# Designing a minibinder against S-ribosylhomocysteine lyase

The target, S-ribosylhomocysteine lyase: MKKITSFTIDHTKLNPGIYVSRKDTFENVIFTTIDIRIKAPNIEPIIENAAIHTIEHIGATLLRNNEVWTEKIVYFGPMGCRTGFYLIIFGDYESKDLVDLVSWLFSEIVNFSEPIPGASDKECGNYKEHNLDMAKYESSKYLQILNNIKEENLKYP

The starting binder: HSLIERLRRLLQRFGSSEFAERIEERILELERRDDDDDDDDDERRLMIRLLRMLIRIIREMRDQDL

Backbone model:
Amino acid sequence: MKKITSFTIDHTKLNPGIYVSRKDTFENVIFTTIDIRIKAPNIEPIIENAAIHTIEHIGATLLRNNEVWTEKIVYFGPMGCRTGFYLIIFGDYESKDLVDLVSWLFSEIVNFSEPIPGASDKECGNYKEHNLDMAKYESSKYLQILNNIKEENLKYP
Amino acid sequence: HSLIERLRRLLQRFGSSEFAERIEERILELERRDDDDDDDDDERRLMIRLLRMLIRIIREMRDQDL
């Protein structure tokens, strides 16, 4: 009988939230990968591609200009399943340590009223794939979860 | 400049859709450098190892992302 030792997440029980997906070590420095889960997988509709791209552009810019966290941000990018984003940061963190940063990030997206950052040419494919209204909609729904966060939003099931 | 600061500056130039490909291109550039300075070689080798770890993390995340 083959025994499967699985560390994979049971996506049928995963709530929107903030999770530590993995930690990796390089030369005694820890990198923490954060699962920013905006949508409940397999239950909620996925995030539209144009909204994903808009959240990515605004979010990456905001994170790099955050005075506290800018020196720690390694990577911010969408999940292939389009239910959230991954954030890689320098340091050893727990999911609860990132609640303020992530809440700030999506609050800034909801209130964003400027041109989408990183668009320098109208013919850029990034420019054509943006939808600020849908980015704000998805961000506002996620913020409702973050404003009432519980252990089930911070620990993998 | 610390290794982490150099990595951060490099990553500011990448878009997320081509992140792994851009990192691979940078690894090739670092591997092709013909530099006799031993200190620079050590930092270059560390950067290559760090970049390879980041690619591995991102690829493994995508494999688990179903």
């Amino acid at each position: 009988m083959k025994k499967i030792t699985s560390f994979t997440i049971d996506h049928t029980k995963l709530n929107p939230g903030i999770y530590v997906s993995r930690k990796d070590t390089f030369e005694n420095v820890i990198f923490t990968t954060i699962d920013i889960r905006i949508k409940a997988p397999n239950i909620e509709p996925i995030i539209e591609n144009a909204a994903i791209h808009t959240i990515e552009h605004i979010g990456a810019t905001l994170l790099r200009n955050n005075e506290v966290w800018t020196e720690k941000i390694v990577y911010f990018g969408p999940m292939g399943c389009r239910t959230g984003f991954y954030l890689i940061i320098f340091g050893d963190y727990e999911s609860k340590d990132l609640v303020d940063l992530v809440s700030w990030l999506f609050s800034e997206i909801v209130n964003f009223s400027e041109p989408i950052p990183g668009a320098s040419d109208k013919e850029c494919g990034n420019y054509k794939e943006h939808n600020l209204d849908m980015a704000k909609y998805e961000s506002s729904k996620y913020l409702q979860i973050l404003n009432n966060i519980k252990e089930e939003n911070l620990k993998y099931p | 400049h610390s290794l982490i600061e150099r990595l951060r500056r490099l990553l500011q130039r990448f878009g997320s859709s081509e992140f792994a490909e851009r990192i691979e291109e940078r690894i090739l550039e670092l591997e092709r450098r013909d530099d006799d300075d031993d200190d620079d070689d050590d930092e270059r080798r560390l950067m290559i190892r760090l970049l390879r770890m980041l690619i591995r993390i991102i690829r493994e995340m995508r494999d688990q992302d179903l």

Nothing here is measured in a lab: every structure, and every verdict on an interface, is a computed prediction.

## 1. L66Q

The binder's last residue, L66, only grazes target H11. Modelled in complex with the target, the L66Q variant seems no different as a binder. The glutamine just brushes target G80 and C81, suggesting that this side chain contributes little. The starting sequence remains the working design.

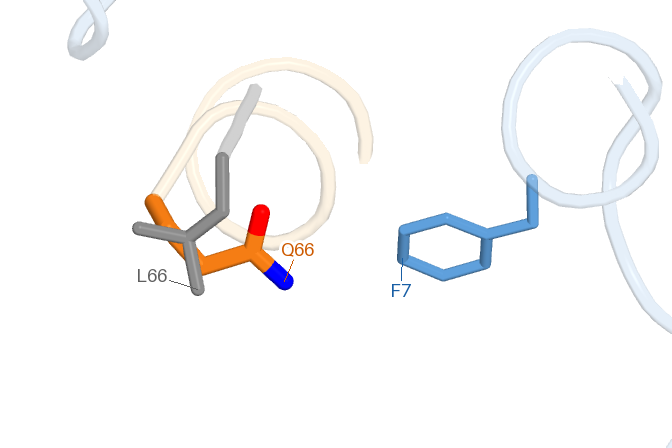
L66Q near target F7, with the old binder laid onto the new pose; the old side chain is gray, the new one orange and the target blue. Here and below, any dashes link polar atoms that lie close in one sampled model; the discussion ignores those that don't recur across predictions.

## 2. R8W + L46K

In the binder, R8 of helix 1 rests against target E71, and L46 of helix 3 against target F26 and E27. In silico, affinity improves over the working design. W8 packs against target T70 and E71 and hydrogen-bonds to the T70 backbone, while K46 forms a salt bridge with target E27. Either the broad ring or the complementary charge could explain the gain. Both swaps are carried forward.

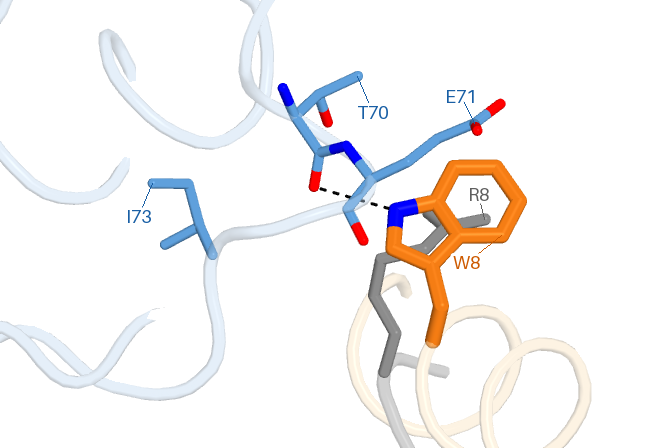
R8W beside target T70, E71 and I73.

## 3. L50F + L54F

On helix 3, L50 contacts target F26 and F31, and L54 contacts target F31 and V74. Computed binding for the pair is weaker. The phenylalanines keep those partners and F54 adds target I88, but binder L7 loses target F31 and W8 loses target T70. The extra bulk may displace helix 1. Both leucines stay.

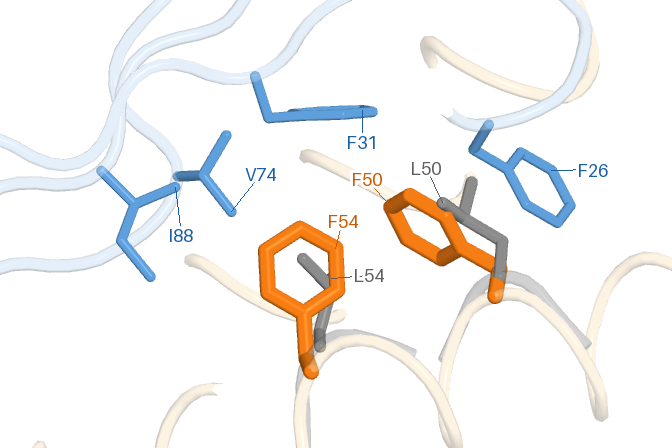
L50F + L54F with target F26, F31, V74 and I88.

## 4. I4Y + R62Q

I4 in helix 1 lies against target V29 and F90, while R62 in helix 3 scarcely reaches target Y75. With both swaps installed, the binder is expected to be equivalent. Y4 adds target F26 and F31 and a hydrogen bond to the F26 backbone, and Q62 stays peripheral. W8 loses its packing against target T70, perhaps offsetting the additions. Neither swap is kept.

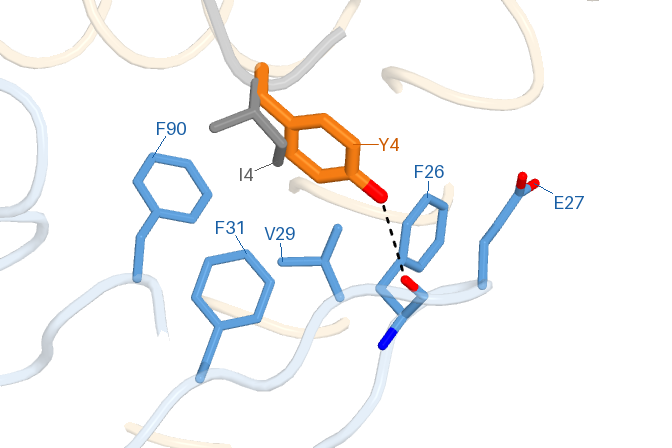
I4Y among target F26, E27, V29, F31 and F90.

## 5. I4Q + S16L

I4 touches target V29 and F90, and S16, in the loop after helix 1, touches target E56. The modelled variant appears to be a stronger binder. Q4 retains only target F90, but L16 settles among target A60, L63, R64, I73 and F76, and binder S17 gains a hydrogen bond to target E56. Burying leucine in this largely nonpolar patch is the likelier cause, although neither swap is tested alone. Both join the working design.

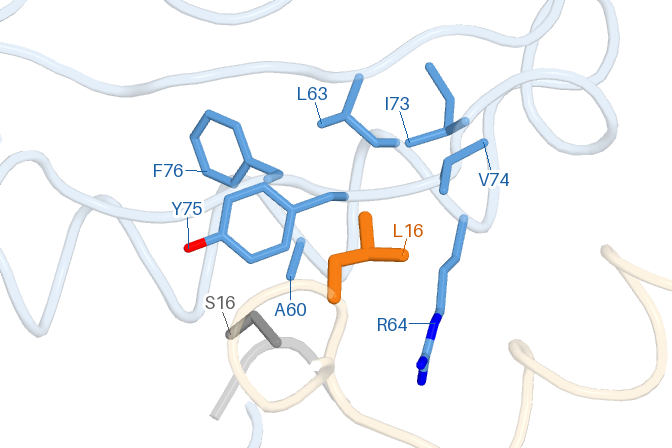
S16L among target A60, L63, R64, I73 and F76.

## 6. F19E

Binder loop residue F19 leans on target Y75. Predicted affinity declines relative to the working design. E19 finds no lasting partner on the target, so the cost probably comes from giving up the packing between two aromatic rings. F19 stays.

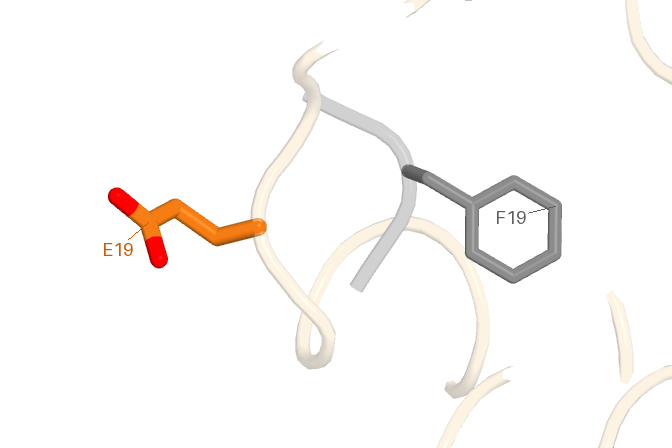
F19E, with the old binder laid onto the new pose and no target residue near enough to draw.

## 7. M53I

M53, in helix 3, sits against target F26 and F31. The computed result is much tighter binding. I53 touches the same two rings, while in helix 1, L3 gains target E27 and V29 and L7 gains target F90. Some contacts go, including the salt bridge from binder R49 to target E27. The shorter, less flexible isoleucine may let both helices seat better on the target's strands. M53I is carried forward.

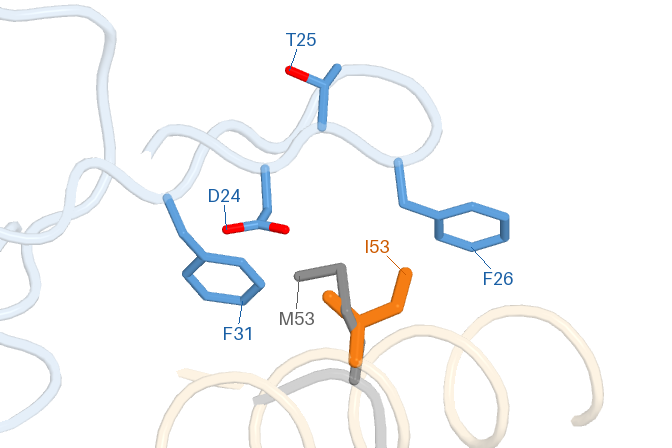
M53I beside target D24, T25, F26 and F31.

## 8. D39E + L66Q

Binder loop residue D39 has no stable contact with the target, and L66 only skims target C81. With these swaps in place, the prediction is an equivalent binder. Neither new side chain holds a contact, which probably explains the indifference. The working design is unchanged.

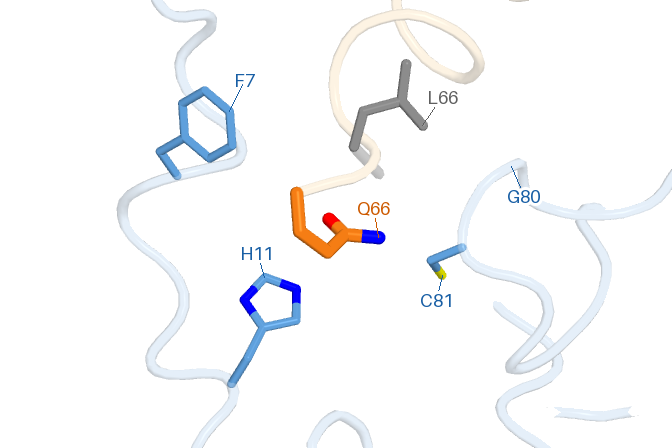
L66Q near target F7, H11, G80 and C81.

## 9. Q4L + K46W

Q4 touches target F90, while K46 lies against target F26 and E27 and pairs with the latter's charge. In the modelled complex, this variant looks a far weaker binder. It cannot be placed reliably, so its contacts are unknown. Tryptophan cannot form the salt bridge and may be too bulky here, but Q4L could share the blame. Both are dropped.

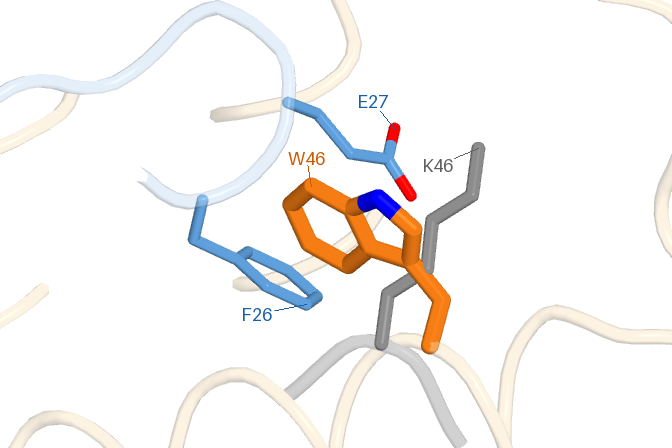
K46W beside target F26 and E27.

## 10. I53T

I53 packs against target F26 and F31. In silico, affinity falls far below that of the working design. T53 makes only glancing contact with target F26, and helix 1 loses contacts with target E27, V29 and F90. Threonine is branched like isoleucine but smaller and polar, so branching alone appears insufficient for this aromatic surface. I53 stays.

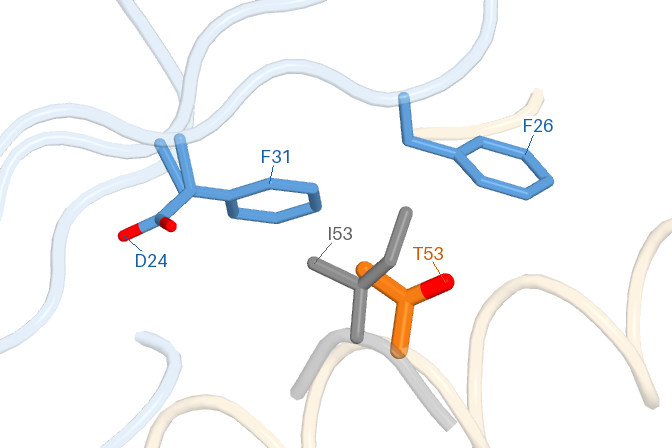
I53T with target D24, F26 and F31.

## 11. S17P + F19S

In the binder's loop, S17 hydrogen-bonds to target E56, and both S17 and F19 touch target Y75. Binding is computed to be weaker. P17 rests on target E56 without that bond, S19 has no steady partner, and binder L11 and F14 lose their backbone hydrogen bonds to target R64. The missing ring, as in design 6, and a loop reshaped by proline could both contribute. Neither swap is kept.

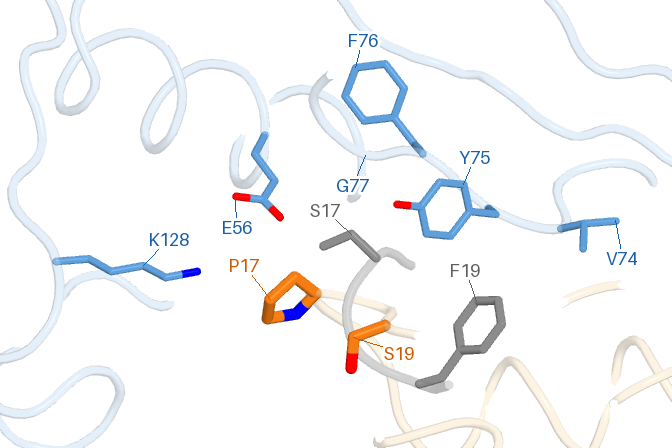
S17P + F19S near target E56, V74, Y75 and F76.

## 12. Q4V + R62E

Q4 contacts target F90, and R62 now hydrogen-bonds to target Y75. With this pair installed, the binder is expected to be greatly inferior. No dependable pose emerges, so contacts cannot explain the loss. Charge reversal at position 62 is one possible cause, but it cannot be separated from Q4V. Both are discarded.

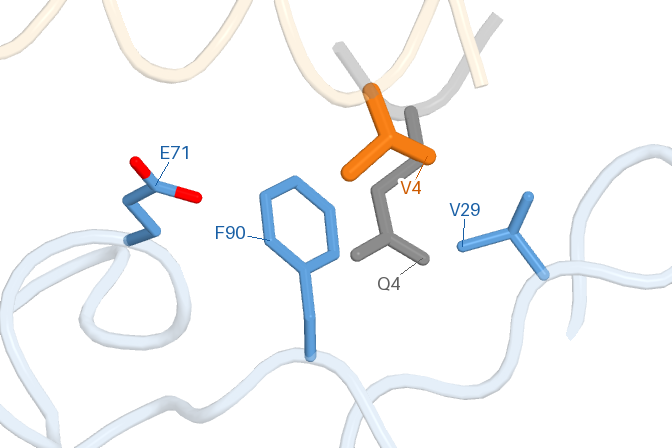
Q4V near target V29, E71 and F90.

## 13. L3K + R56Y

L3, early in helix 1, covers target F26, E27 and V29, while R56 in helix 3 sits near the like charge of target R22. As modelled, the variant seems a much weaker binder, and its placement is uncertain. Any relief of repulsion is apparently outweighed, perhaps by the loss of leucine's nonpolar packing or by a poor fit for tyrosine. L3 and R56 stay.

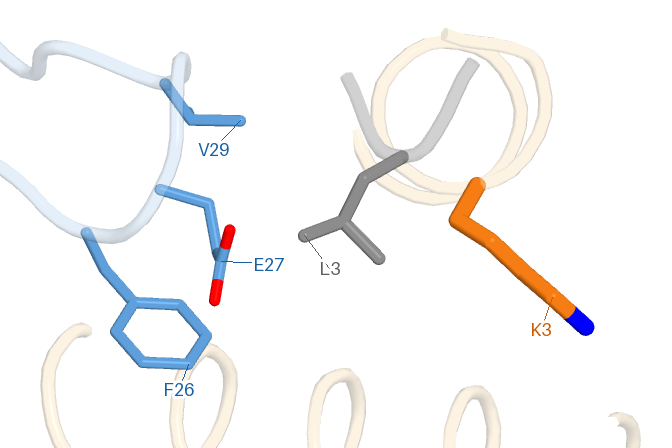
L3K near target F26, E27 and V29, with the variant laid onto the earlier design's pose.

## 14. L16V + L50W

L16 touches target A60, R64, I73 and F76 and shares a backbone hydrogen bond with F76, while L50 touches target F26, V29 and F31. Predicted affinity drops below that of the working design. V16 reaches only target H57 and A60, W50 trades target V29 for V74 and F90, and binder L7 loses target F31. Valine may underfill its patch while tryptophan crowds helix 1. Both leucines are retained.

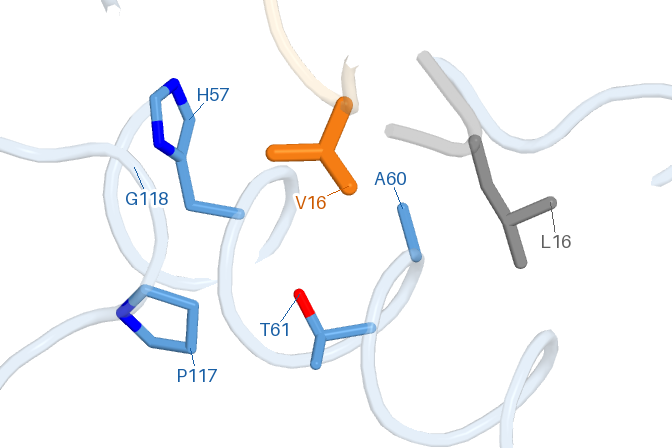
L16V near target H57, A60 and T61, with the old binder laid onto the new pose.

## 15. I53Q + M61K

I53 contacts target F26 and F31, and M61, further along helix 3, nestles among target T33, Y75, Y86 and I88. Computation gives far weaker binding, with no trustworthy pose. Both swaps bring polar groups to largely nonpolar surfaces, where burial is probably costly. That agrees with I53T, but leaves the share due to M61K unknown. Neither is kept.

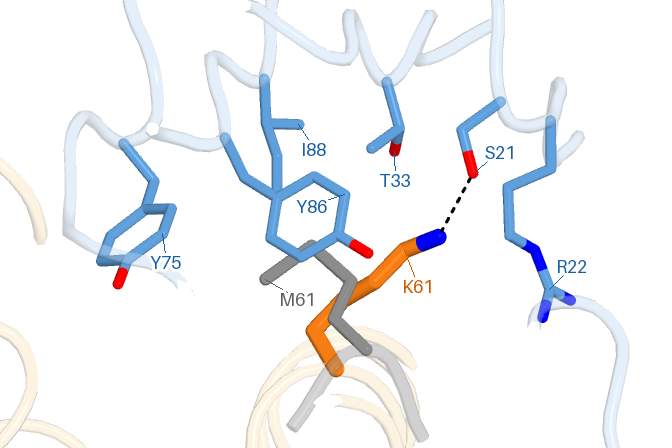
M61K among target R22, T33, Y75, Y86 and I88.

## 16. L54F

L54 lies against target F31 and V74. With L54F alone installed, the binder is predicted to be far inferior. Its position on the target is unresolved, but together with design 3, the result suggests too little room for a ring here. L54 stays.

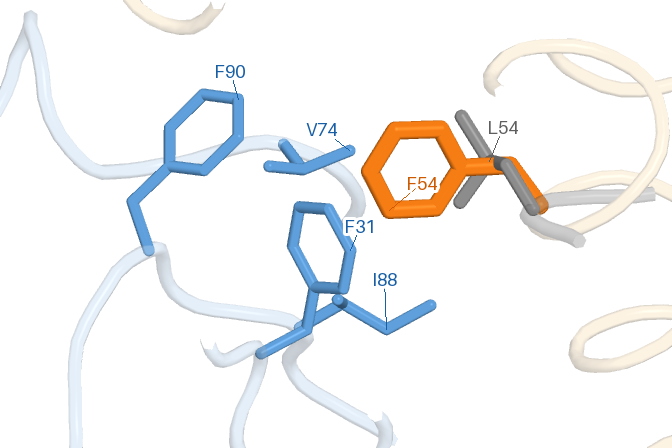
L54F with target F31, V74, I88 and F90.

## 17. L3N + Q12Y

In helix 1, L3 rests on target F26, E27 and V29, while Q12 just brushes target R64. Modelled with the target, the variant appears much weaker and has no reliable pose. A polar replacement for L3 is again a suspect, although Q12Y may also matter. The working design keeps both residues as they were.

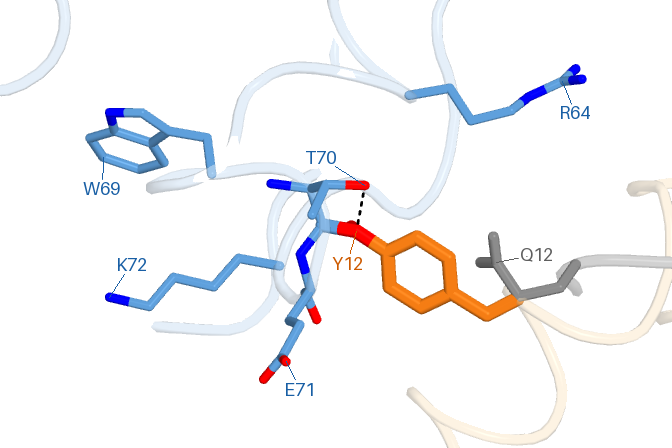
Q12Y near target R64, W69, T70, E71 and K72.

## 18. I57V

I57, in helix 3, packs against target R22, D24 and F31. In silico, affinity declines sharply. V57 keeps the first two partners but loses target F31, and helix 1 loses contacts with target E27, V29 and F90, as it does with I53T. A single methyl group appears to support packing well beyond its own site. I57 stays.

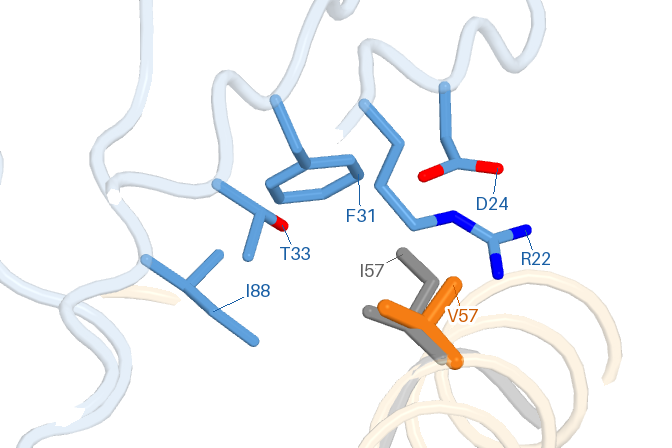
I57V among target R22, D24, F31, T33 and I88.

## 19. L3Y

L3 contacts target F26, E27 and V29. Computed binding for this single swap is far weaker. There is no dependable pose to inspect, but the larger, hydroxyl-bearing ring may not fit where leucine does. The swap is dropped.

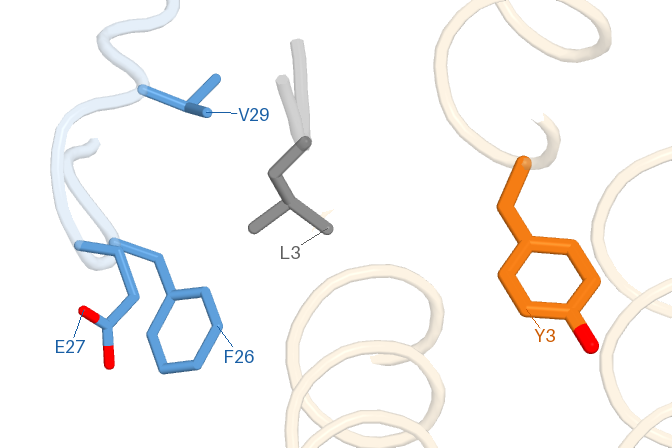
L3Y near target F26, E27 and V29, with the variant laid onto the earlier design's pose.

## What the target wants from a binder

The best overall is design 7, which carries I4Q + R8W + S16L + L46K + M53I. It is predicted to bind far better than the starting binder, and its interface is modelled with confidence.

Its sequence: HSLQERLWRLLQRFGLSEFAERIEERILELERRDDDDDDDDDERRKMIRLLRILIRIIREMRDQDL

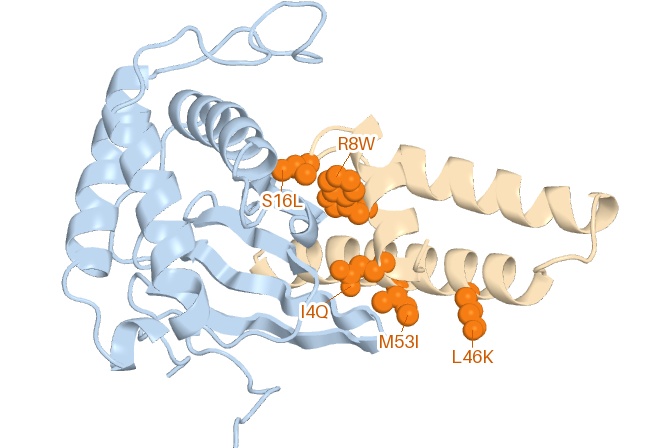
The final complex, with the target pale blue, the binder pale orange and the side chains that differ from the start as orange spheres.

The predictions favor closely fitted aliphatic side chains over the target's strand surface around F26, V29, F31 and V74. Binder L3, I53, L54 and I57 have the clearest support, each from single swaps, with L7, L50 and M61 packing alongside. At position 53, isoleucine is strongly preferred to both methionine and threonine.

In the binder's loop, they favor an aromatic F19 against target Y75. Leucine at 16 near target A60 and F76, tryptophan at 8 against target T70 and E71, and lysine at 46 opposite target E27 also look favorable, though each arrives with a second swap. The role of Q4 is unresolved, and the swaps tried at positions 39 and 66 make no evident difference.

The predictions argue against rings at binder positions 3 and 54, a shorter side chain at 57, and polar replacements at 19 and 53. Paired swaps also cast doubt on bulky rings at 46 and 50, polar residues at 3 and 61, proline at 17 and a negative charge at 62. Extra contacts at one position are no guarantee of a gain, since they can come at the expense of packing by the neighboring helix.